A tyrosine on one of the helices of the target, a transposase, lies among the nonpolar and charged side chains that make up the site for this nanobody.

Target sequence: MCDITLQIRLKPGQAEAYLRWITCQYEQLMSACWYDDKYRYTPQGLRGPKILQDHPHIAGLNRTARELVKQLKAAEVPA

Starting nanobody: EVQLVESGGGLVQAGGSLRLSCVASGIAVDEHVLAWYRQPPGNERDWVATIVLRILRYADSVKGRFTVSRDNAKNTLYLQMNSLEPEDTATYYCWDQFNPIWGQGTLVTVSS

In silico complex, binder last:
């Protein structure tokens, strides 16, 4: 099954608020999991990906955050 | 290959200042969500500060004393630490959320 593509329109303030919220969710997840017994013995290069694999909603939000950064940066420098 | 390399740590007296650097390669620092974390001796890593675009966020324990910034031309993230306290003693790590990846860390020791 191919990746799912969504197109949405957000006001700049909505995009910034959403980006801020996503980064907070990601930070909270990583803080909660990094030293949890389920993950703490996983080598550090593999631990982040394993945590994201177990939390696909946060992994999806992280991909959204990457796109929000790209679009917000592009809007900062009008042609 | 993405790398983050921290530097600028050292021994400093309480009340003093240090500036940490995190030189990035394989990413552009103005296109990622970047953060500083710290790990006090014998403790877990704690979030310190995050920078993405113009958004800056700080842990309550460092607000007003620490400033995160970046220099896009040098592809470098900075943490300016002022009014240092012994409780700030830790290894400080640069973090890229999108990979995700840590740097190797730089040790800051604040003596009383």
């Amino acid at each position: 099954m191919c990746d799912i593509t969504l197109q949405i329109r957000l006001k700049p303030g909505q995009a910034e608020a959403y980006l801020r919220w996503i980064t907070c969710q990601y930070e909270q997840l990583m803080s909660a999991c990094w030293y949890d017994d389920k993950y703490r013995y996983t080598p550090q290069g593999l631990r982040g990906p394993k945590i994201l694999q177990d939390h696909p909603h946060i992994a999806g939000l992280n991909r959204t955050a990457r796109e929000l950064v790209k679009q917000l940066k592009a809007a900062e420098v009008p042609a | 290959e993405v790398q983050l390399v921290e530097s600028g740590g050292g021994l400093v007296q309480a009340g003093g200042s240090l500036r940490l650097s995190c030189v990035a390669s394989g990413i552009a620092v103005d296109e990622h969500v970047l953060a500083w974390y710290r790990q006090p001796p014998g403790n877990e890593r704690d979030w310190v500060a995050t920078i993405v675009l113009r958004i800056l966020r700080y842990a309550d324990s460092v607000k007003g004393r620490f400033t995160v910034s970046r220099d896009n031309a040098k592809n470098t993230l900075y943490l300016q630490m002022n009014s240092l306290e012994p409780e700030d003693t830790a290894t400080y790590y640069c973090w890229d959320q999108f990979n995700p990846i840590w740097g190797q860390g730089t040790l800051v020791t604040v003596s009383s």

All structures here are models, and every effect on binding is a prediction drawn from them rather than a measurement. Numbering is sequential along each chain, not by antibody convention. Substitutions are always in the binder, and each variant is made from, and compared with, the running best.

R54K, in CDR2, leaves predicted affinity about the same, and the starting design is retained. The arginine forms a salt bridge with target E76, which the lysine only grazes, so this bridge appears to contribute little.

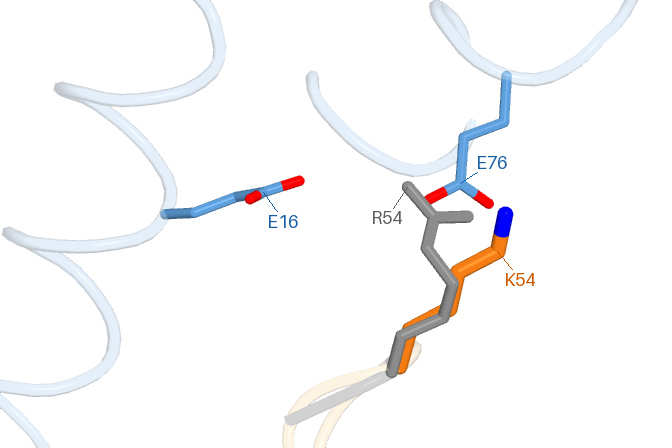
R54K near target E16 and E76, with the old side chain in gray, the new one in orange and target residues in blue. The close-ups each come from a single predicted structure, whose polar contacts are dashed; the discussion ignores those that don't recur across predictions.

D30S, Q97P and F98L together give a predicted gain and become the running best. In CDR3, P97 keeps the glutamine's packing and backbone hydrogen bond with target Y26 but releases N62. L98 gives up target V69, keeps A65 and R66, and adds Y26 and N62, with backbone hydrogen bonds to both N62 and R66. Binder positions 30 and 31 lose their salt bridges to target K73, suggesting that the CDR3 fit matters more than those charge pairs.

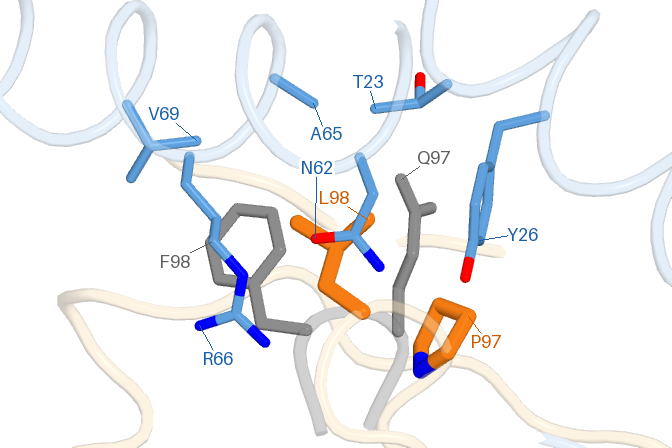
F98L and Q97P with target Y26, N62, A65, R66 and V69.

With L53V, R54Q and I55L, predicted affinity is much lower. No reliable binding mode emerges. In the running best, L53 rests against target V69, L72 and K73, R54 now pairs with target E16, and I55 lies on target L19 and R20. Reshaping both aliphatic side chains may spoil this fit, although the substitutions cannot be separated.

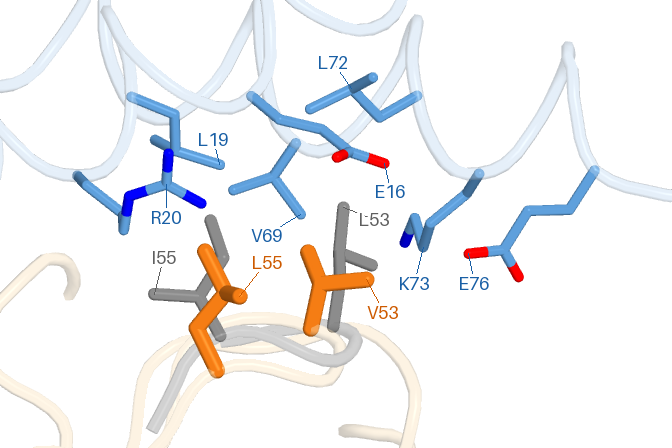
L53V and I55L with target L19, R20, V69, L72 and K73.

E31P, T50L and P97I bring a large predicted loss, and the complex cannot be modeled with confidence. E31 has only marginal contacts to lose. Leucine, however, cannot reproduce the hydrogen bond from T50 to target E27, and isoleucine removes the backbone constraint that proline supplies beside target Y26.

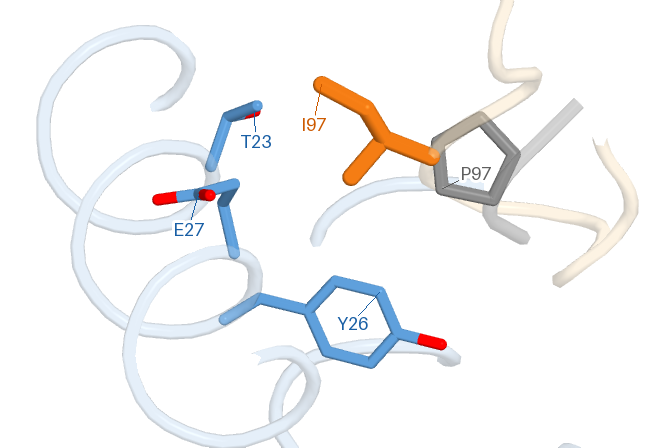
P97I beside target T23, Y26 and E27.

For V52I, L98V and P100D, the result is a large predicted loss, with no dependable placement of the nanobody. V52 had touched target L19. Valine at 98 may be too short to span target Y26 through R66, while aspartate puts a charge where proline lay against target G48.

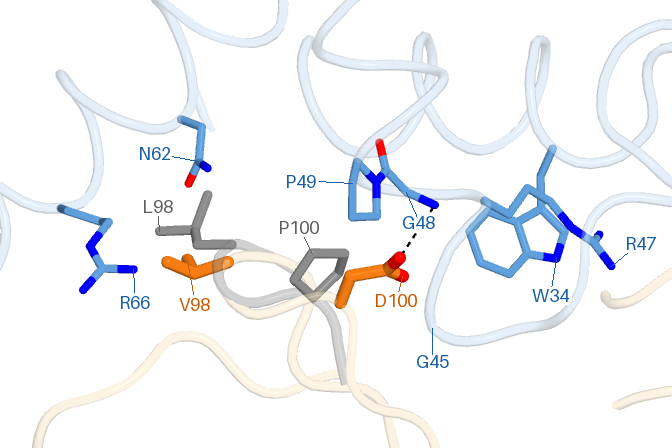
L98V and P100D with target W34, G48, P49, N62 and R66.

R54Y, I55V and L56F lower predicted affinity sharply. The model settles on no clear arrangement, so the cause is uncertain. The substitutions remove the charge paired with target E16, shorten the side chain on target L19 and R20, and add a ring at a residue whose backbone bonds to R20.

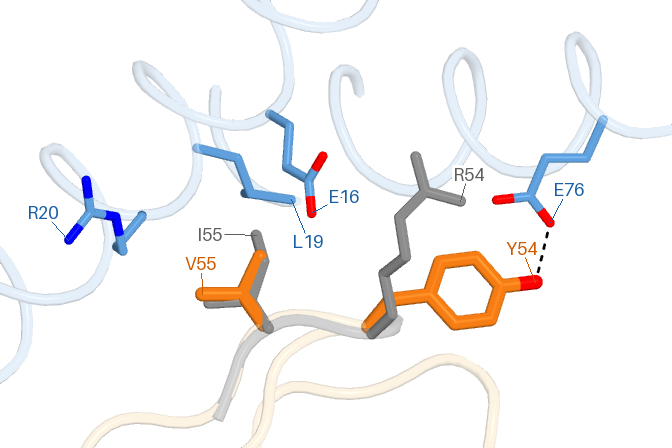
I55V and R54Y with target E16, L19, R20 and E76.

R54K, I55T and L56Y produce a large predicted loss. Neither K54 nor Y56 holds a lasting contact, so the bridge to target E16 and the backbone bond to target R20 disappear. The smaller, polar T55 keeps R20 but leaves target L19, and binder L53 loses target V69, consistent with a general loosening of CDR2.

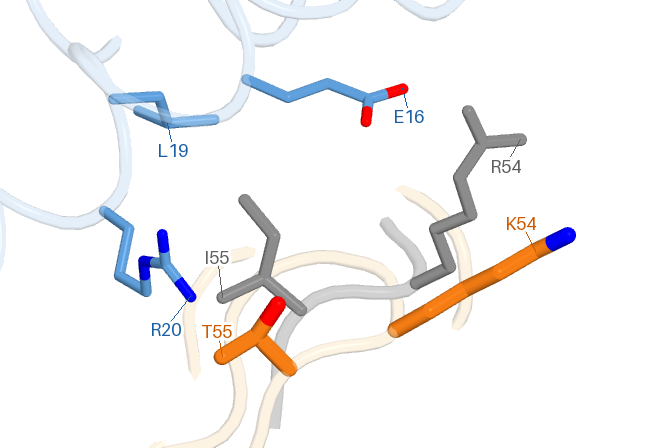
I55T and R54K with target E16, L19 and R20.

Under V33I, I55V and P97K, predicted affinity falls steeply. I33 still touches target T23, but V55 loses its hold on target L19 and R20. K97 trades target Y26 for a salt bridge with E27, the nanobody shifts, and binder T50 loses its own bond to E27. The new charge pair apparently cannot make up for the displaced contacts.

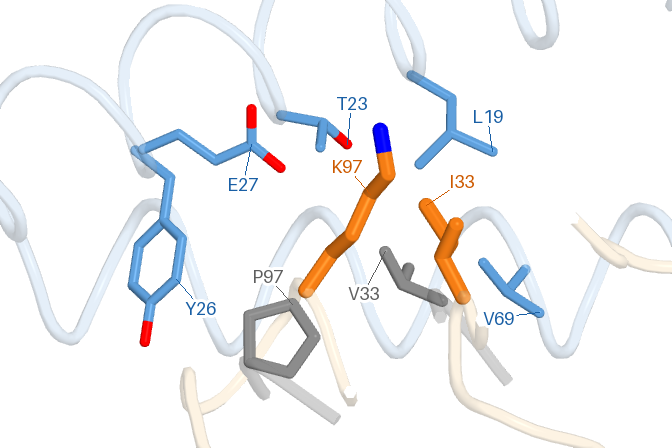
P97K and V33I with target L19, T23, Y26 and E27.

T50H alone causes a large predicted loss and leaves no trustworthy model of the complex. Threonine both packs against and hydrogen-bonds to target E27. Histidine can also form hydrogen bonds, so its bulk or geometry is the likelier problem.

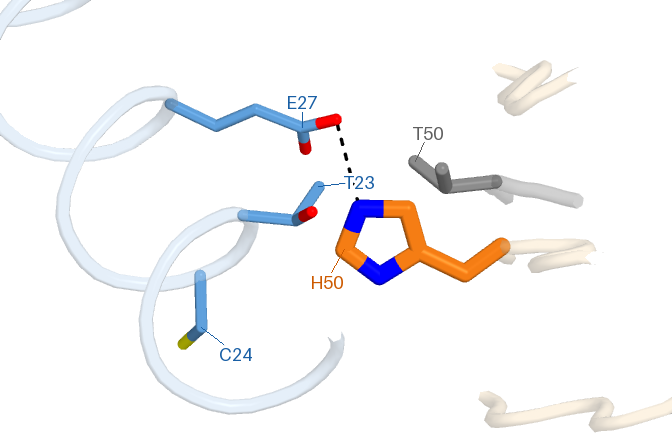
T50H beside target T23, C24 and E27.

L53F, L56F and N99G give a predicted loss. F53 keeps target L72 and K73 but exchanges nonpolar V69 for acidic E16 and E76. F56 lacks the backbone bond to target R20, and position 99 only brushes target R66 before and after. The lost bond or glycine's added flexibility could contribute.

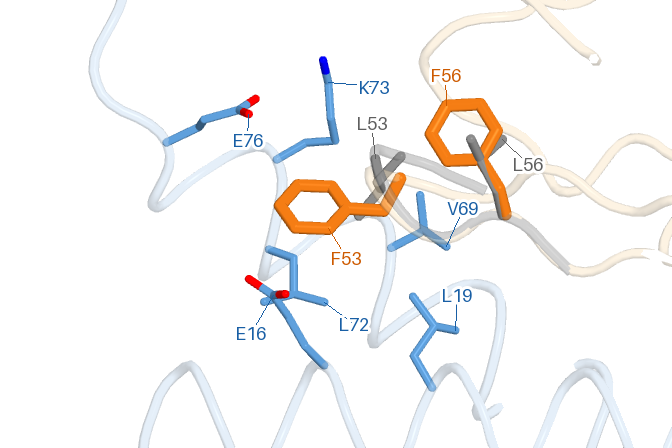
L53F and L56F with target E16, V69, L72, K73 and E76.

With T50V, L53W and P100V comes a large predicted loss. Valine matches threonine in size but has no hydroxyl, and it nearly loses contact with target E27. W53 bonds to target E76 but abandons V69 and K73, while neighboring binder R54 and I55 lose target E16 and L19, respectively. These losses seem to outweigh the new packing of V100 on target M30 and W34.

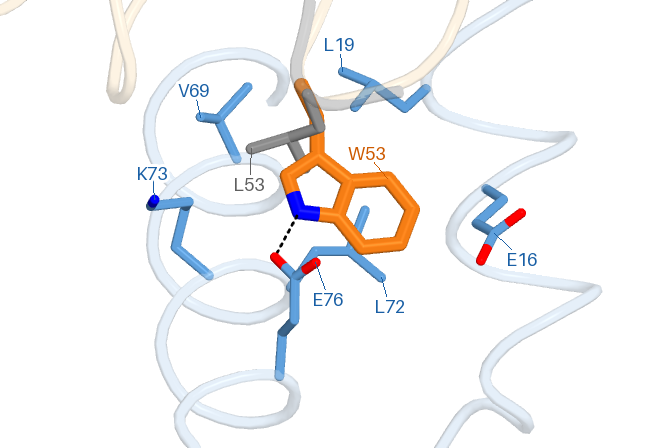
L53W with target E16, V69, L72, K73 and E76.

L98F, which restores the starting residue, lowers predicted affinity. Phenylalanine retains all of leucine's contacts and adds target T23, so the contacts do not explain the loss. The comparison does isolate a preference for leucine, perhaps because its shape fits better between the helices.

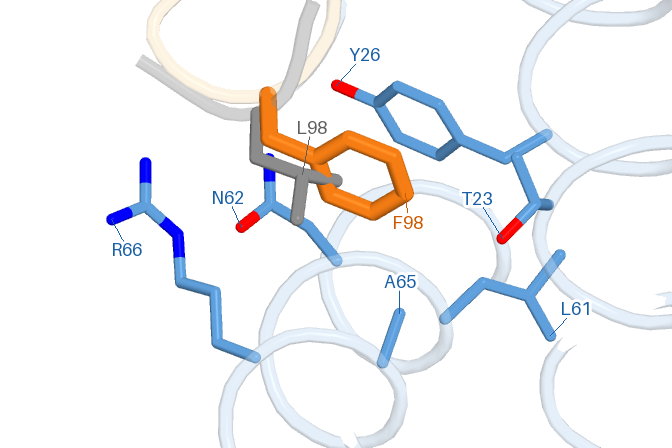
L98F among target T23, Y26, N62, A65 and R66.

S30Y, L53F and P100N make no appreciable difference to predicted affinity and are not kept. Y30 packs on target K73, F53 again swaps target V69 for E16 and E76, and N100 adds target W34. Binder framework residues E44 and R45 lose contacts with target Y35, so gains and losses may cancel. Phenylalanine at 53 is tolerated in this combination.

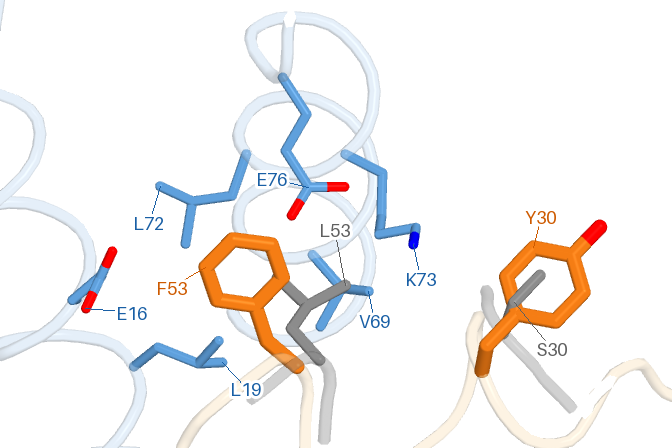
L53F and S30Y with target E16, L72, K73 and E76.

P100M yields a predicted gain and is carried forward as the running best. Proline touches only target G48, whereas methionine also reaches target M30 and L52. Its long, flexible, nonpolar side chain plausibly fills a hydrophobic recess beyond proline's reach. Binder N99 also gains a hydrogen bond to target R66.

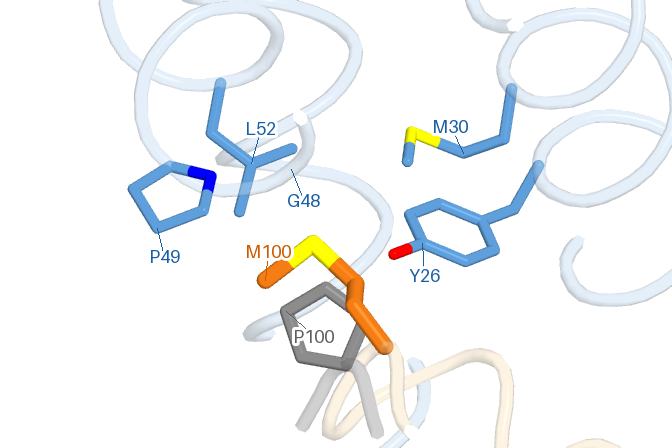
P100M with target M30, G48, P49 and L52.

For R57Y, W95H and L98W, predicted affinity is far lower. Y57 stays on target R20 but loses C24 and the salt bridge to E27. H95 no longer reaches target W34, and W98 contacts target V69 while giving up Y26 and N62. Each substitution removes contacts, so none can be singled out.

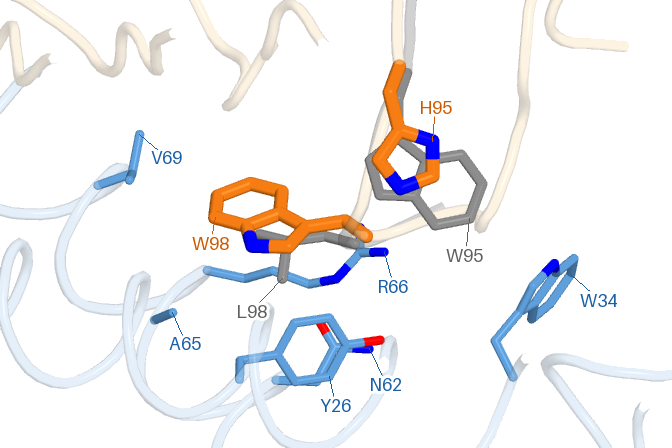
L98W and W95H with target Y26, W34, N62, R66 and V69.

A28D, L98F and M100L result in a predicted loss. Position 28 makes no persistent contact either way, and F98 preserves leucine's contacts, although it was unfavorable alone. L100 lies on target G48 and P49 and misses M30 and L52, which suggests that it lacks methionine's reach.

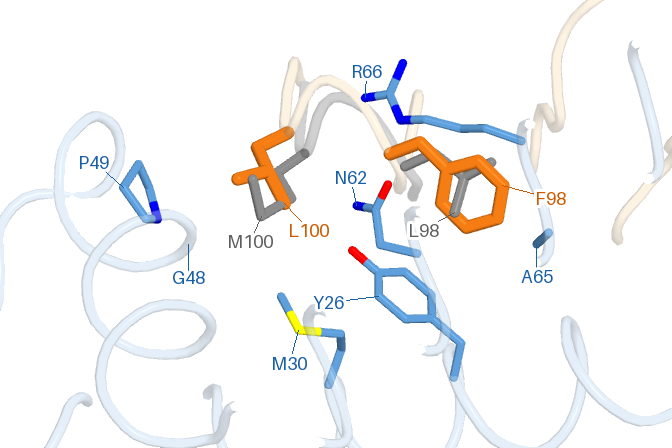
L98F and M100L with target Y26, M30, G48, P49, N62 and R66.

The best design overall carries D30S, Q97P, F98L and P100M. Its modeled interface is confident, and its predicted affinity is much higher than that of the start.

Final nanobody: EVQLVESGGGLVQAGGSLRLSCVASGIAVSEHVLAWYRQPPGNERDWVATIVLRILRYADSVKGRFTVSRDNAKNTLYLQMNSLEPEDTATYYCWDPLNMIWGQGTLVTVSS

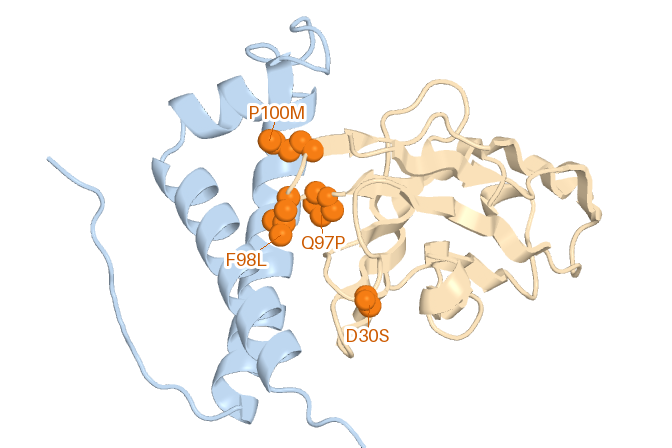
The final complex, with the target in pale blue, the binder in pale orange and side chains that differ from the start as orange spheres.

The predictions favor a binder whose CDR3 presents flexible nonpolar side chains of suitable size: leucine at 98 against target Y26, N62, A65 and R66, and methionine at 100 reaching target M30 and L52. At target E27, they favor a small hydroxyl-bearing side chain, binder T50. Single substitutions support these three choices. Combined variants give weaker support for keeping binder P97 on target Y26, R57 paired with target E27, and W95 on target W34. The same holds for aliphatic L53 on target V69 and L72, I55 on target L19 and R20, and L56 with its backbone bond to R20. Salt bridges to target K73 and E76 appear dispensable. The models argue against aromatic residues at binder position 98, bulk or loss of the hydroxyl at 50, and changing several CDR2 residues at once.